# A nanobody against an actinomycete immunity protein, swap by swap

The target is immunity protein 35 of a polymorphic toxin system from Actinomycetes, possibly a single domain of it. The site is a largely acidic surface of strands, helices and loops, interspersed with tyrosines.

Target sequence: MNIQELSALLQSKGVPADAYSIGSDSNESYCLLLEQGSWHVYYSERGNRNEERVYTSEADACQALLDMLLRDRTVQSYMRDN

Starting nanobody: QVQLQESGGGLVQPGGSLRLSCAASGRGFSFRPVSWFRQAPGKEREFVAVAGGGGGSTFYADSVQGRFTVSRDDAKNTVYLQMNSLKPEDTAVYYCAIERINTEEPEYYYWGQGTQVTVSA

In silico complex, binder last:
């Protein structure tokens, strides 16, 4: 799975668009970035990267972002009610 | 980060109405539930109402059900608490709160500063 396929999958599942950011850091969202040849996945809060994970594979990073979003209690509640 | 500011409190007679506002700054407001809590002097902070994210469900404490209505305007990043049929026991400082997600800190909410509501003859 690449980032284009991930983005389409997230939309099809009803994940709120402002809960994640692919390609850039956005505060109060789960982020996926390519930095210096490595894929970084984390939650951005107050200028911090919470639970940051680093992957060499785009596919592994995409799966990690998907898993983080689908396990998030707030995202789950939104998806259930919308 | 996320900052919350309450307004609309004041002095009102029993049976009166007030509308409180909670203005939020920051991203991610629209998908996150926003709650109202209140705290009377000498009492613990108690839940009042919650507006679910997006078009999500609302929920009310039994003590305010049927008298209070929570609503949101996501374009303005604002949540409202319409308080009708106010009683002296509704006297408290009212706080809005938004749930923090994926935090490493023990505090699970971002809190506003509070607005005083006083219901007195």
């Amino acid at each position: 799975m690449n980032i284009q396929e991930l983005s389409a999958l997230l939309q099809s599942k009803g994940v709120p668009a402002d809960a994640y950011s692919i390609g850039s850091d956005s505060n109060e969202s789960y982020c996926l970035l390519l930095e210096q040849g490595s894929w970084h996945v984390y939650y951005s809060e107050r200028g911090n990267r919470n639970e940051e994970r680093v992957y060499t594979s785009e596919a592994d990073a995409c799966q990690a972002l998907l898993d983080m979003l689908l396990r998030d209690r707030t995202v789950q509640s939104y998806m259930r009610d919308n | 980060q996320v900052q919350l500011q309450e307004s609309g409190g004041g002095l009102v007679q029993p049976g009166g109405s007030l509308r409180l506002s909670c203005a939020a700054s920051g991203r991610g407001f629209s998908f996150r539930p926003v709650s109202w809590f209140r705290q009377a002097p000498g009492k613990e902070r108690e839940f009042v109402a919650v507006a679910g994210g997006g078009g999500g469900s609302t929920f009310y404490a039994d003590s305010v059900q049927g008298r209070f209505t929570v609503s949101r305007d996501d374009a303005k990043n604002t949540v409202y608490l319409q308080m009708n049929s106010l009683k002296p026991e509704d006297t408290a400082v009212y706080y809005c709160a938004i749930e923090r997600i994926n935090t490493e800190e023990p505090e699970y909410y971002y809190w506003g500063q509070g607005t005083q509501v006083t219901v007195s003859a």

Numbering is sequential along each chain, without an antibody scheme. All structures here are predicted, and every effect on binding is a computational judgment of the modelled interface, not a measurement.

Initially, the nanobody's CDR1 lies against target Asp18, Ala19 and Tyr78, and CDR2 reaches target Asn82. CDR3 covers target Tyr30, Tyr43 and Thr74, near Glu28 and Glu45. Each variant is compared with the template, the best design so far.

## F31I + I101M + E107D

These swaps are expected to help, and the variant becomes the template. In CDR1, Ile31 keeps the phenylalanine's contacts with target Pro16, Asp18, Ala19 and Tyr78, giving up Thr74. In CDR3, Ile101 rested against target Tyr43 and Thr74, whereas methionine also reaches Ala19, Tyr30 and Asp72. Its longer, flexible chain may fill this space better, though the credit cannot be divided. Binder position 107 stays off the target.

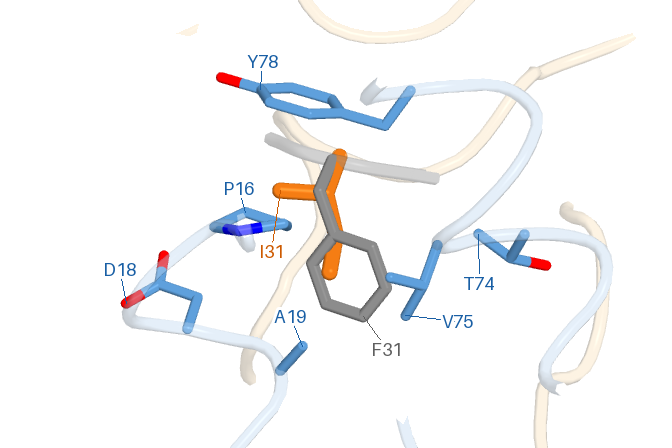
F31I near target Pro16, Asp18, Ala19 and Tyr78, with the old side chain gray, the new one orange and target residues blue. These views use one predicted model apiece and draw its polar contacts as dashes; the discussion ignores those that don't recur across predictions.

## I31R + N102G + Y110W

This variant is expected to hurt badly, and no reliable complex emerges. Arginine brings charge to Ile31's partly nonpolar seat. Glycine removes the CDR3 asparagine side chain that hydrogen-bonds to target Tyr30 and Glu51, while tryptophan lacks the hydroxyl that Tyr110 offers target Glu28 and Glu45. Any of these could contribute.

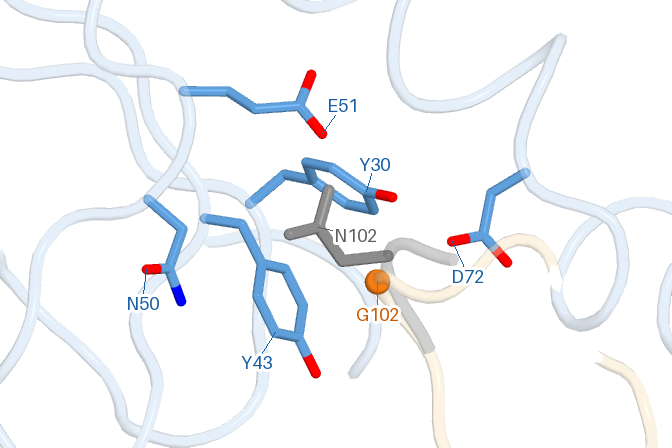
N102G beside target Tyr30, Tyr43, Asn50, Glu51 and Asp72.

## M101R + N102G + D107E

The combination is expected to hurt severely, leaving the nanobody's placement uncertain. In the template, binder Met101 and Asn102 both lie against target Tyr30 and Tyr43. Charging one and removing the other's side chain probably undermines that patch. Binder Asp107 has no lasting contact to lose.

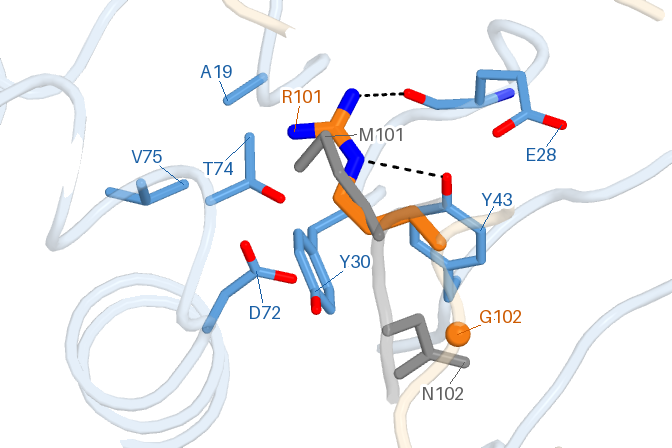
M101R + N102G around target Tyr30, Tyr43, Asp72 and Thr74.

## R27T + G54T + N102S

Together these are expected to hurt considerably, and the docking is unreliable. The template's Arg27, in CDR1, forms a salt bridge with target Asp18 and hydrogen-bonds to the neighboring backbone, which calls for length and charge that threonine lacks. Serine shortens binder Asn102, and T54 adds bulk where glycine only grazes target Tyr78 and Asn82.

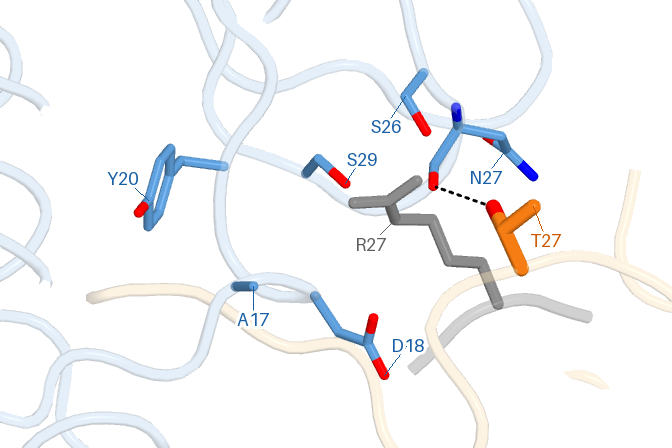
R27T near target Ala17, Asp18, Tyr20 and Ser26.

## G52K + G53P

This CDR2 pair is expected to help and is carried forward. Lys52 forms a salt bridge with target Asp81, where glycine had no steady contact. Pro53 trades a backbone hydrogen bond to target Asn82 for contact with Tyr78, a natural partner for a proline ring, and may also stiffen the loop. Binder Gly55 loses its own bond to Asn82, while binder Ser30 gains one to target Asp18.

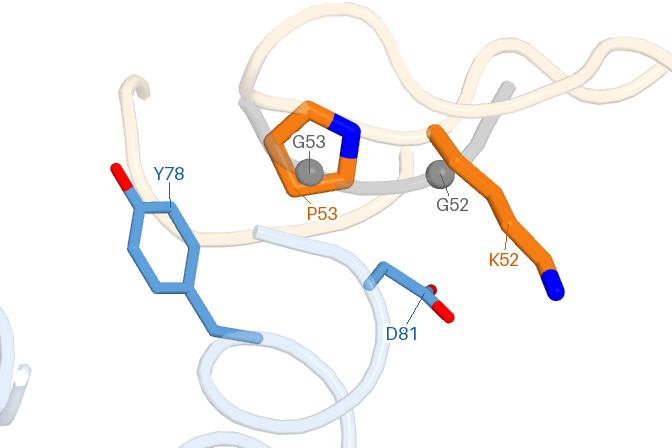
G52K + G53P beside target Tyr78 and Asp81.

## S57G + E105D + Y108D

The variant is expected to help, so it becomes the template. Binder positions 57 and 108 stay clear of the target, and Asp105 merely brushes target Arg73, where the template's glutamate made no lasting contact. The contacts do not explain the gain.

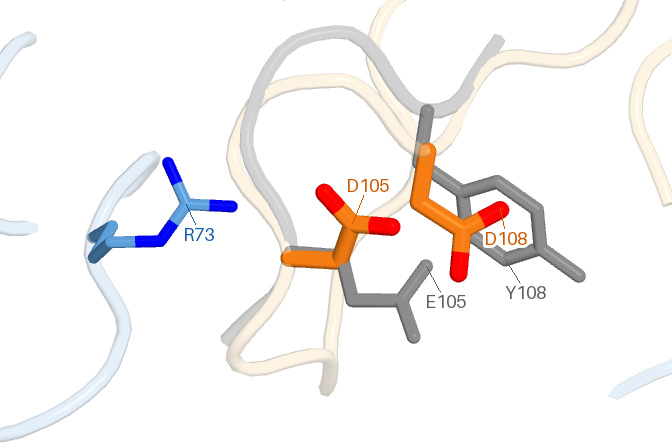
E105D + Y108D, shown with target Arg73.

## I31Y + G57S

These swaps are expected to hurt. Tyr31 keeps the isoleucine's partners, adds target Thr74 and hydrogen-bonds to the backbone of Glu28. However, binder Ser30 loses its bond to target Asp18, and binder Arg32 stops leaning on Glu28. The ring may unsettle its neighbors, but restoring binder Ser57, away from the interface, could also matter.

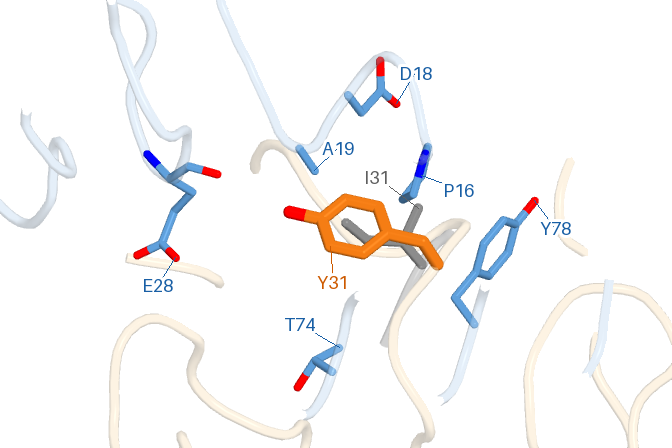
I31Y among target Pro16, Asp18, Glu28, Thr74 and Tyr78.

## R27K + S30R

This pair is expected to make little difference, and the template stays. Of the arginine's network, Lys27 retains only a hydrogen bond to target Ser26. Meanwhile Arg30 turns the serine's hydrogen bond with target Asp18 into a salt bridge. One swap may offset the other, keeping a positive partner for Asp18 within CDR1.

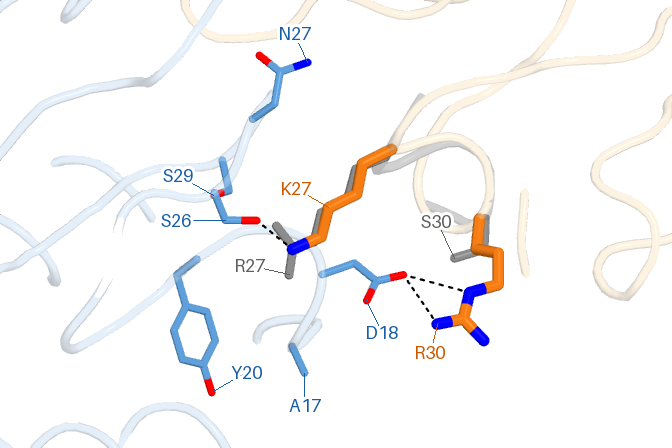
R27K + S30R near target Asp18, Ser26 and Ser29.

## K52Y + E104D

The variant is expected to hurt greatly, with no trustworthy binding mode. By now the template's Lys52 only skims target Asp81, and its Glu104 only skims target Arg73. Tyrosine removes a charge that complements Asp81, and aspartate shortens the acid, but such faint contacts hardly explain so large a drop.

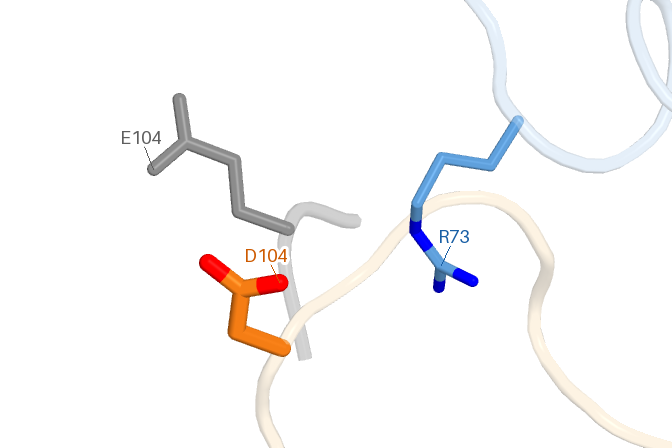
E104D near target Arg73, with the variant laid onto the template's pose.

## P53F + M101N + N102E

These three are expected to hurt heavily, and the complex cannot be placed reliably. Asparagine replaces Met101's nonpolar reach with a short polar group. Glutamate at binder position 102 would bring negative charge toward target Glu51 and Asp72, while phenylalanine replaces the compact proline against target Tyr78. Each is a plausible liability.

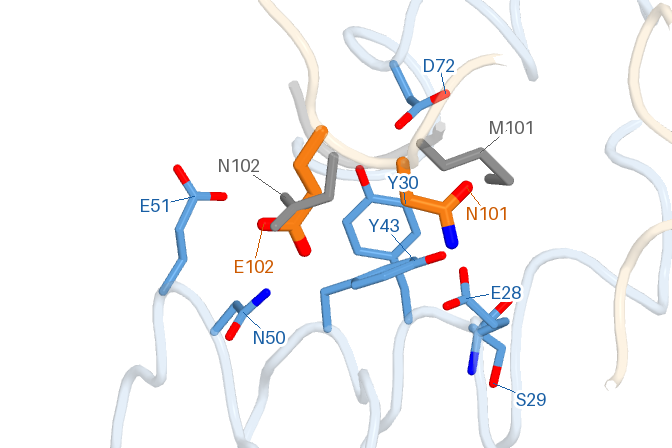
M101N + N102E near target Tyr30, Tyr43, Glu51 and Asp72, superposed on the template's pose.

## G55R + M101R + Y109L

The swaps are expected to hurt substantially, although the nanobody still docks. Arg101 gains a salt bridge with target Asp72 and a bond to the Glu28 backbone, but loses methionine's contact with Tyr30. Binder Arg32 also loses its hydrogen bond to target Tyr43. Arg55 keeps the backbone bond that the current template makes to target Asn82, and binder position 109 remains uninvolved. The new ion pair may not repay the cost of enclosing a charge.

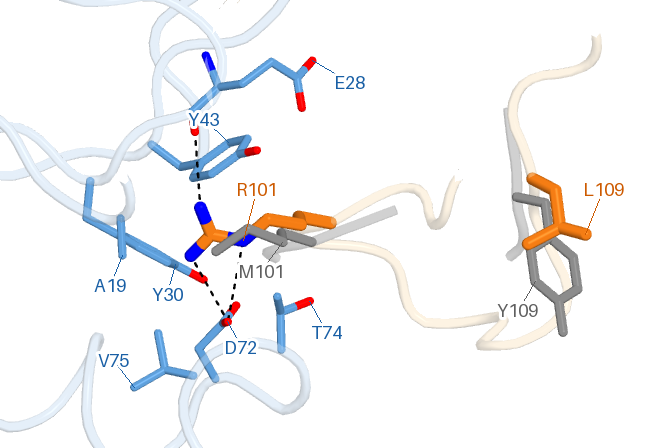
M101R + Y109L, shown with target Glu28, Tyr30, Tyr43 and Asp72.

## G54R + E99D + R100F

This set is expected to hurt sharply and gives no dependable complex. In CDR3, phenylalanine cannot reproduce Arg100's salt bridge with target Glu45, and aspartate may be too short for Glu99's hydrogen bond to target Thr74. Arginine at binder position 54 could also strain a loop that relies on glycine's flexibility.

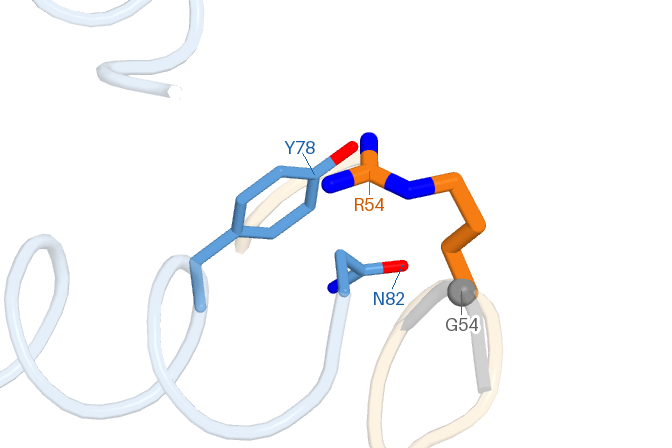
G54R near target Tyr78 and Asn82, overlaid on the template's pose.

## I31F + N102G + D105E

The variant is expected to hurt. Gly102 keeps only a backbone hydrogen bond to target Tyr30, surrendering the asparagine's contacts with Tyr43, Glu51 and Asp72, which seems the likeliest cost. Phe31 adds target Thr74 but, as with tyrosine, the bond from binder Ser30 to target Asp18 disappears. Glu105 loses the aspartate's faint touch on target Arg73.

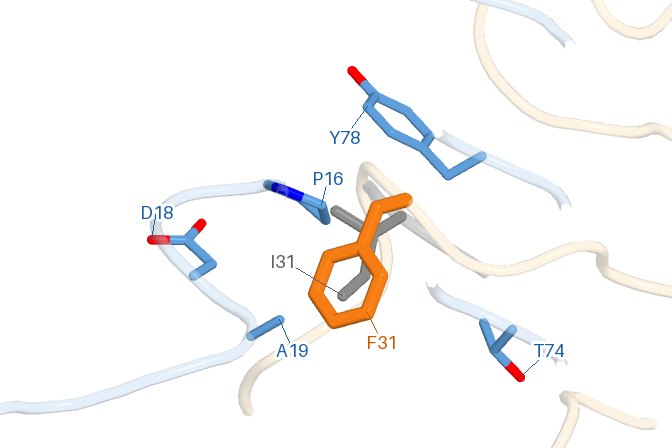
I31F against target Pro16, Asp18, Ala19, Thr74 and Tyr78.

## S30T + D105G + Y110L

These swaps are expected to hurt badly. Thr30 preserves the hydrogen bond to target Asp18, and Gly105 stays marginal. Leu110, however, loses the tyrosine's bonds to target Glu28 and Glu45 and scarcely reaches Glu28. Binder Arg32 also loses packing against Glu28 and its bond to target Tyr43, suggesting that Tyr110 helps organize this region.

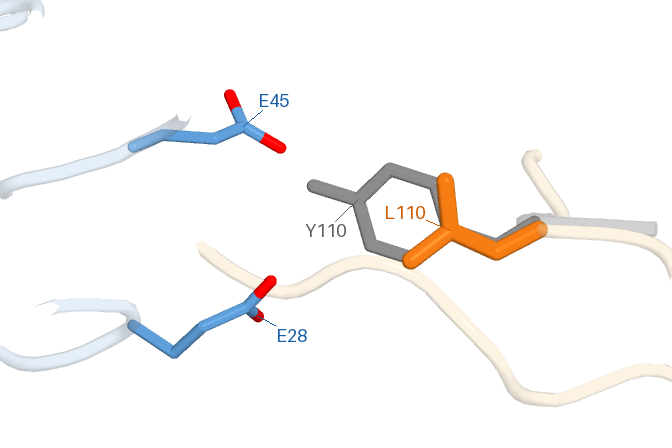
Y110L beside target Glu28 and Glu45.

## G54F + E104D + Y110A

The combination is expected to hurt severely, with no convincing docked position. Alanine removes both the ring and the hydroxyl that Tyr110 presents to the target's glutamates. Phe54 adds a large ring near target Asn82, and Asp104 shortens a peripheral side chain. Their individual costs are unresolved.

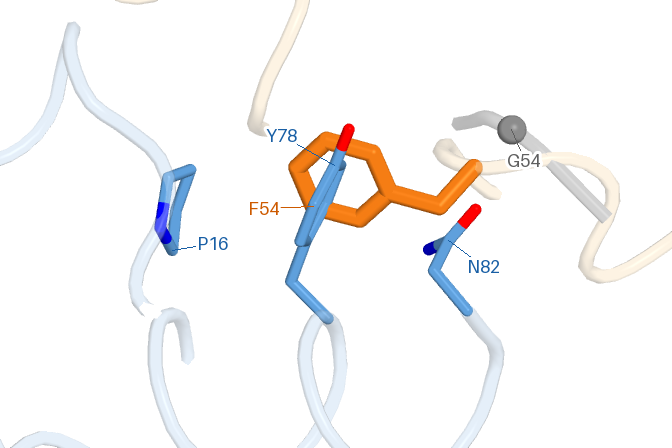
G54F near target Pro16, Tyr78 and Asn82, placed on the template's pose.

## I31F + K52R + E104D

These swaps are expected to leave binding about unchanged, so the template is kept. Phe31 again gains target Thr74 while binder Ser30 loses its bond to target Asp18. Arg52 stays positive and lightly touches target Ser77 as well as Asp81, and Asp104 remains at the fringe of target Arg73. Phe31 and Asp104 therefore appear tolerable, pointing to their companion swaps in the earlier losses.

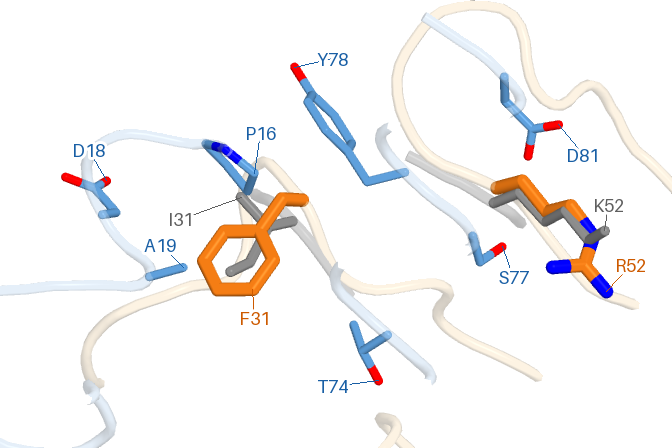
I31F + K52R near target Pro16, Asp18, Ser77, Tyr78 and Asp81.

## R27D + G55D

This pair is expected to hurt greatly, and the nanobody shifts on the target. Asp27 makes none of the arginine's contacts with target Asp18, Ser26 and Ser29, and Asp55 loses the backbone bond to target Asn82. Binder Gln1 and Val2 also leave target Glu28. Repulsion from the acidic surface is a likely cause.

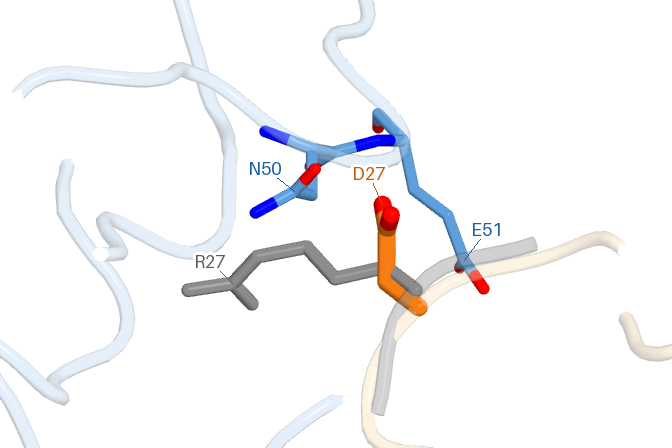
R27D with target Asn50 and Glu51, the old binder laid onto the new pose.

## K52Y + P106E

The variant is expected to hurt. In CDR3, Glu106 forms a salt bridge with target Arg73, which proline only brushed, while Tyr52 sits loosely by target Ser77 and Asp81. Binder Glu99 loses its bond to target Thr74, and binder Arg27 exchanges target Ser29 for backbone bonds to Ala17 and Tyr20. Losing the lysine's charge or the proline's rigidity may outweigh the new bridge.

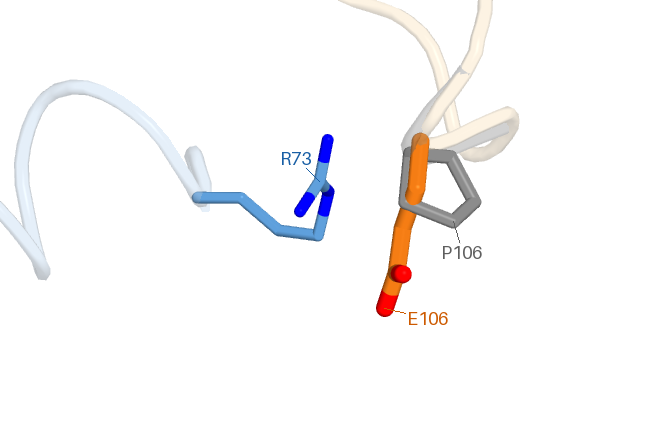
P106E beside target Arg73.

## What this target wants from a binder

The best design carries F31I + G52K + G53P + S57G + I101M + E105D + E107D + Y108D. Its interface is confidently modelled, and it is expected to bind far better than the starting nanobody.

Final sequence: QVQLQESGGGLVQPGGSLRLSCAASGRGFSIRPVSWFRQAPGKEREFVAVAKPGGGGTFYADSVQGRFTVSRDDAKNTVYLQMNSLKPEDTAVYYCAIERMNTEDPDDYYWGQGTQVTVSA

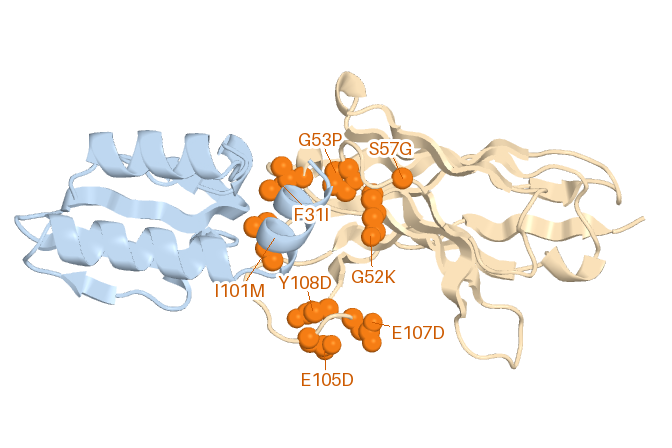
The whole final complex, with the target pale blue, the binder pale orange and side chains that differ from the start as orange spheres.

Because swaps always come in groups, preferences at single positions are inferences. In CDR3, the predictions favor a flexible nonpolar methionine at 101 and an asparagine at 102, both against target Tyr30 and Tyr43. They also favor keeping Tyr110's ring and hydroxyl at target Glu28 and Glu45, Arg100 opposite Glu45, and Glu99 within reach of target Thr74.

In CDR1, they favor a positive partner for target Asp18, supplied by Arg27 or perhaps by Arg30 alongside Lys27. Binder position 31 suits isoleucine or phenylalanine, and binder Arg32 pairs with target Glu28. In CDR2, they favor lysine or arginine at 52 near target Asp81, proline at 53 against target Tyr78, and glycines at 54 and 55.

The predictions argue against acids at binder positions 27, 55 and 102, against polar or charged residues at 101, and against trimming Asn102 or replacing Tyr110. An added salt bridge does not appear to make up for disturbing the contacts around it.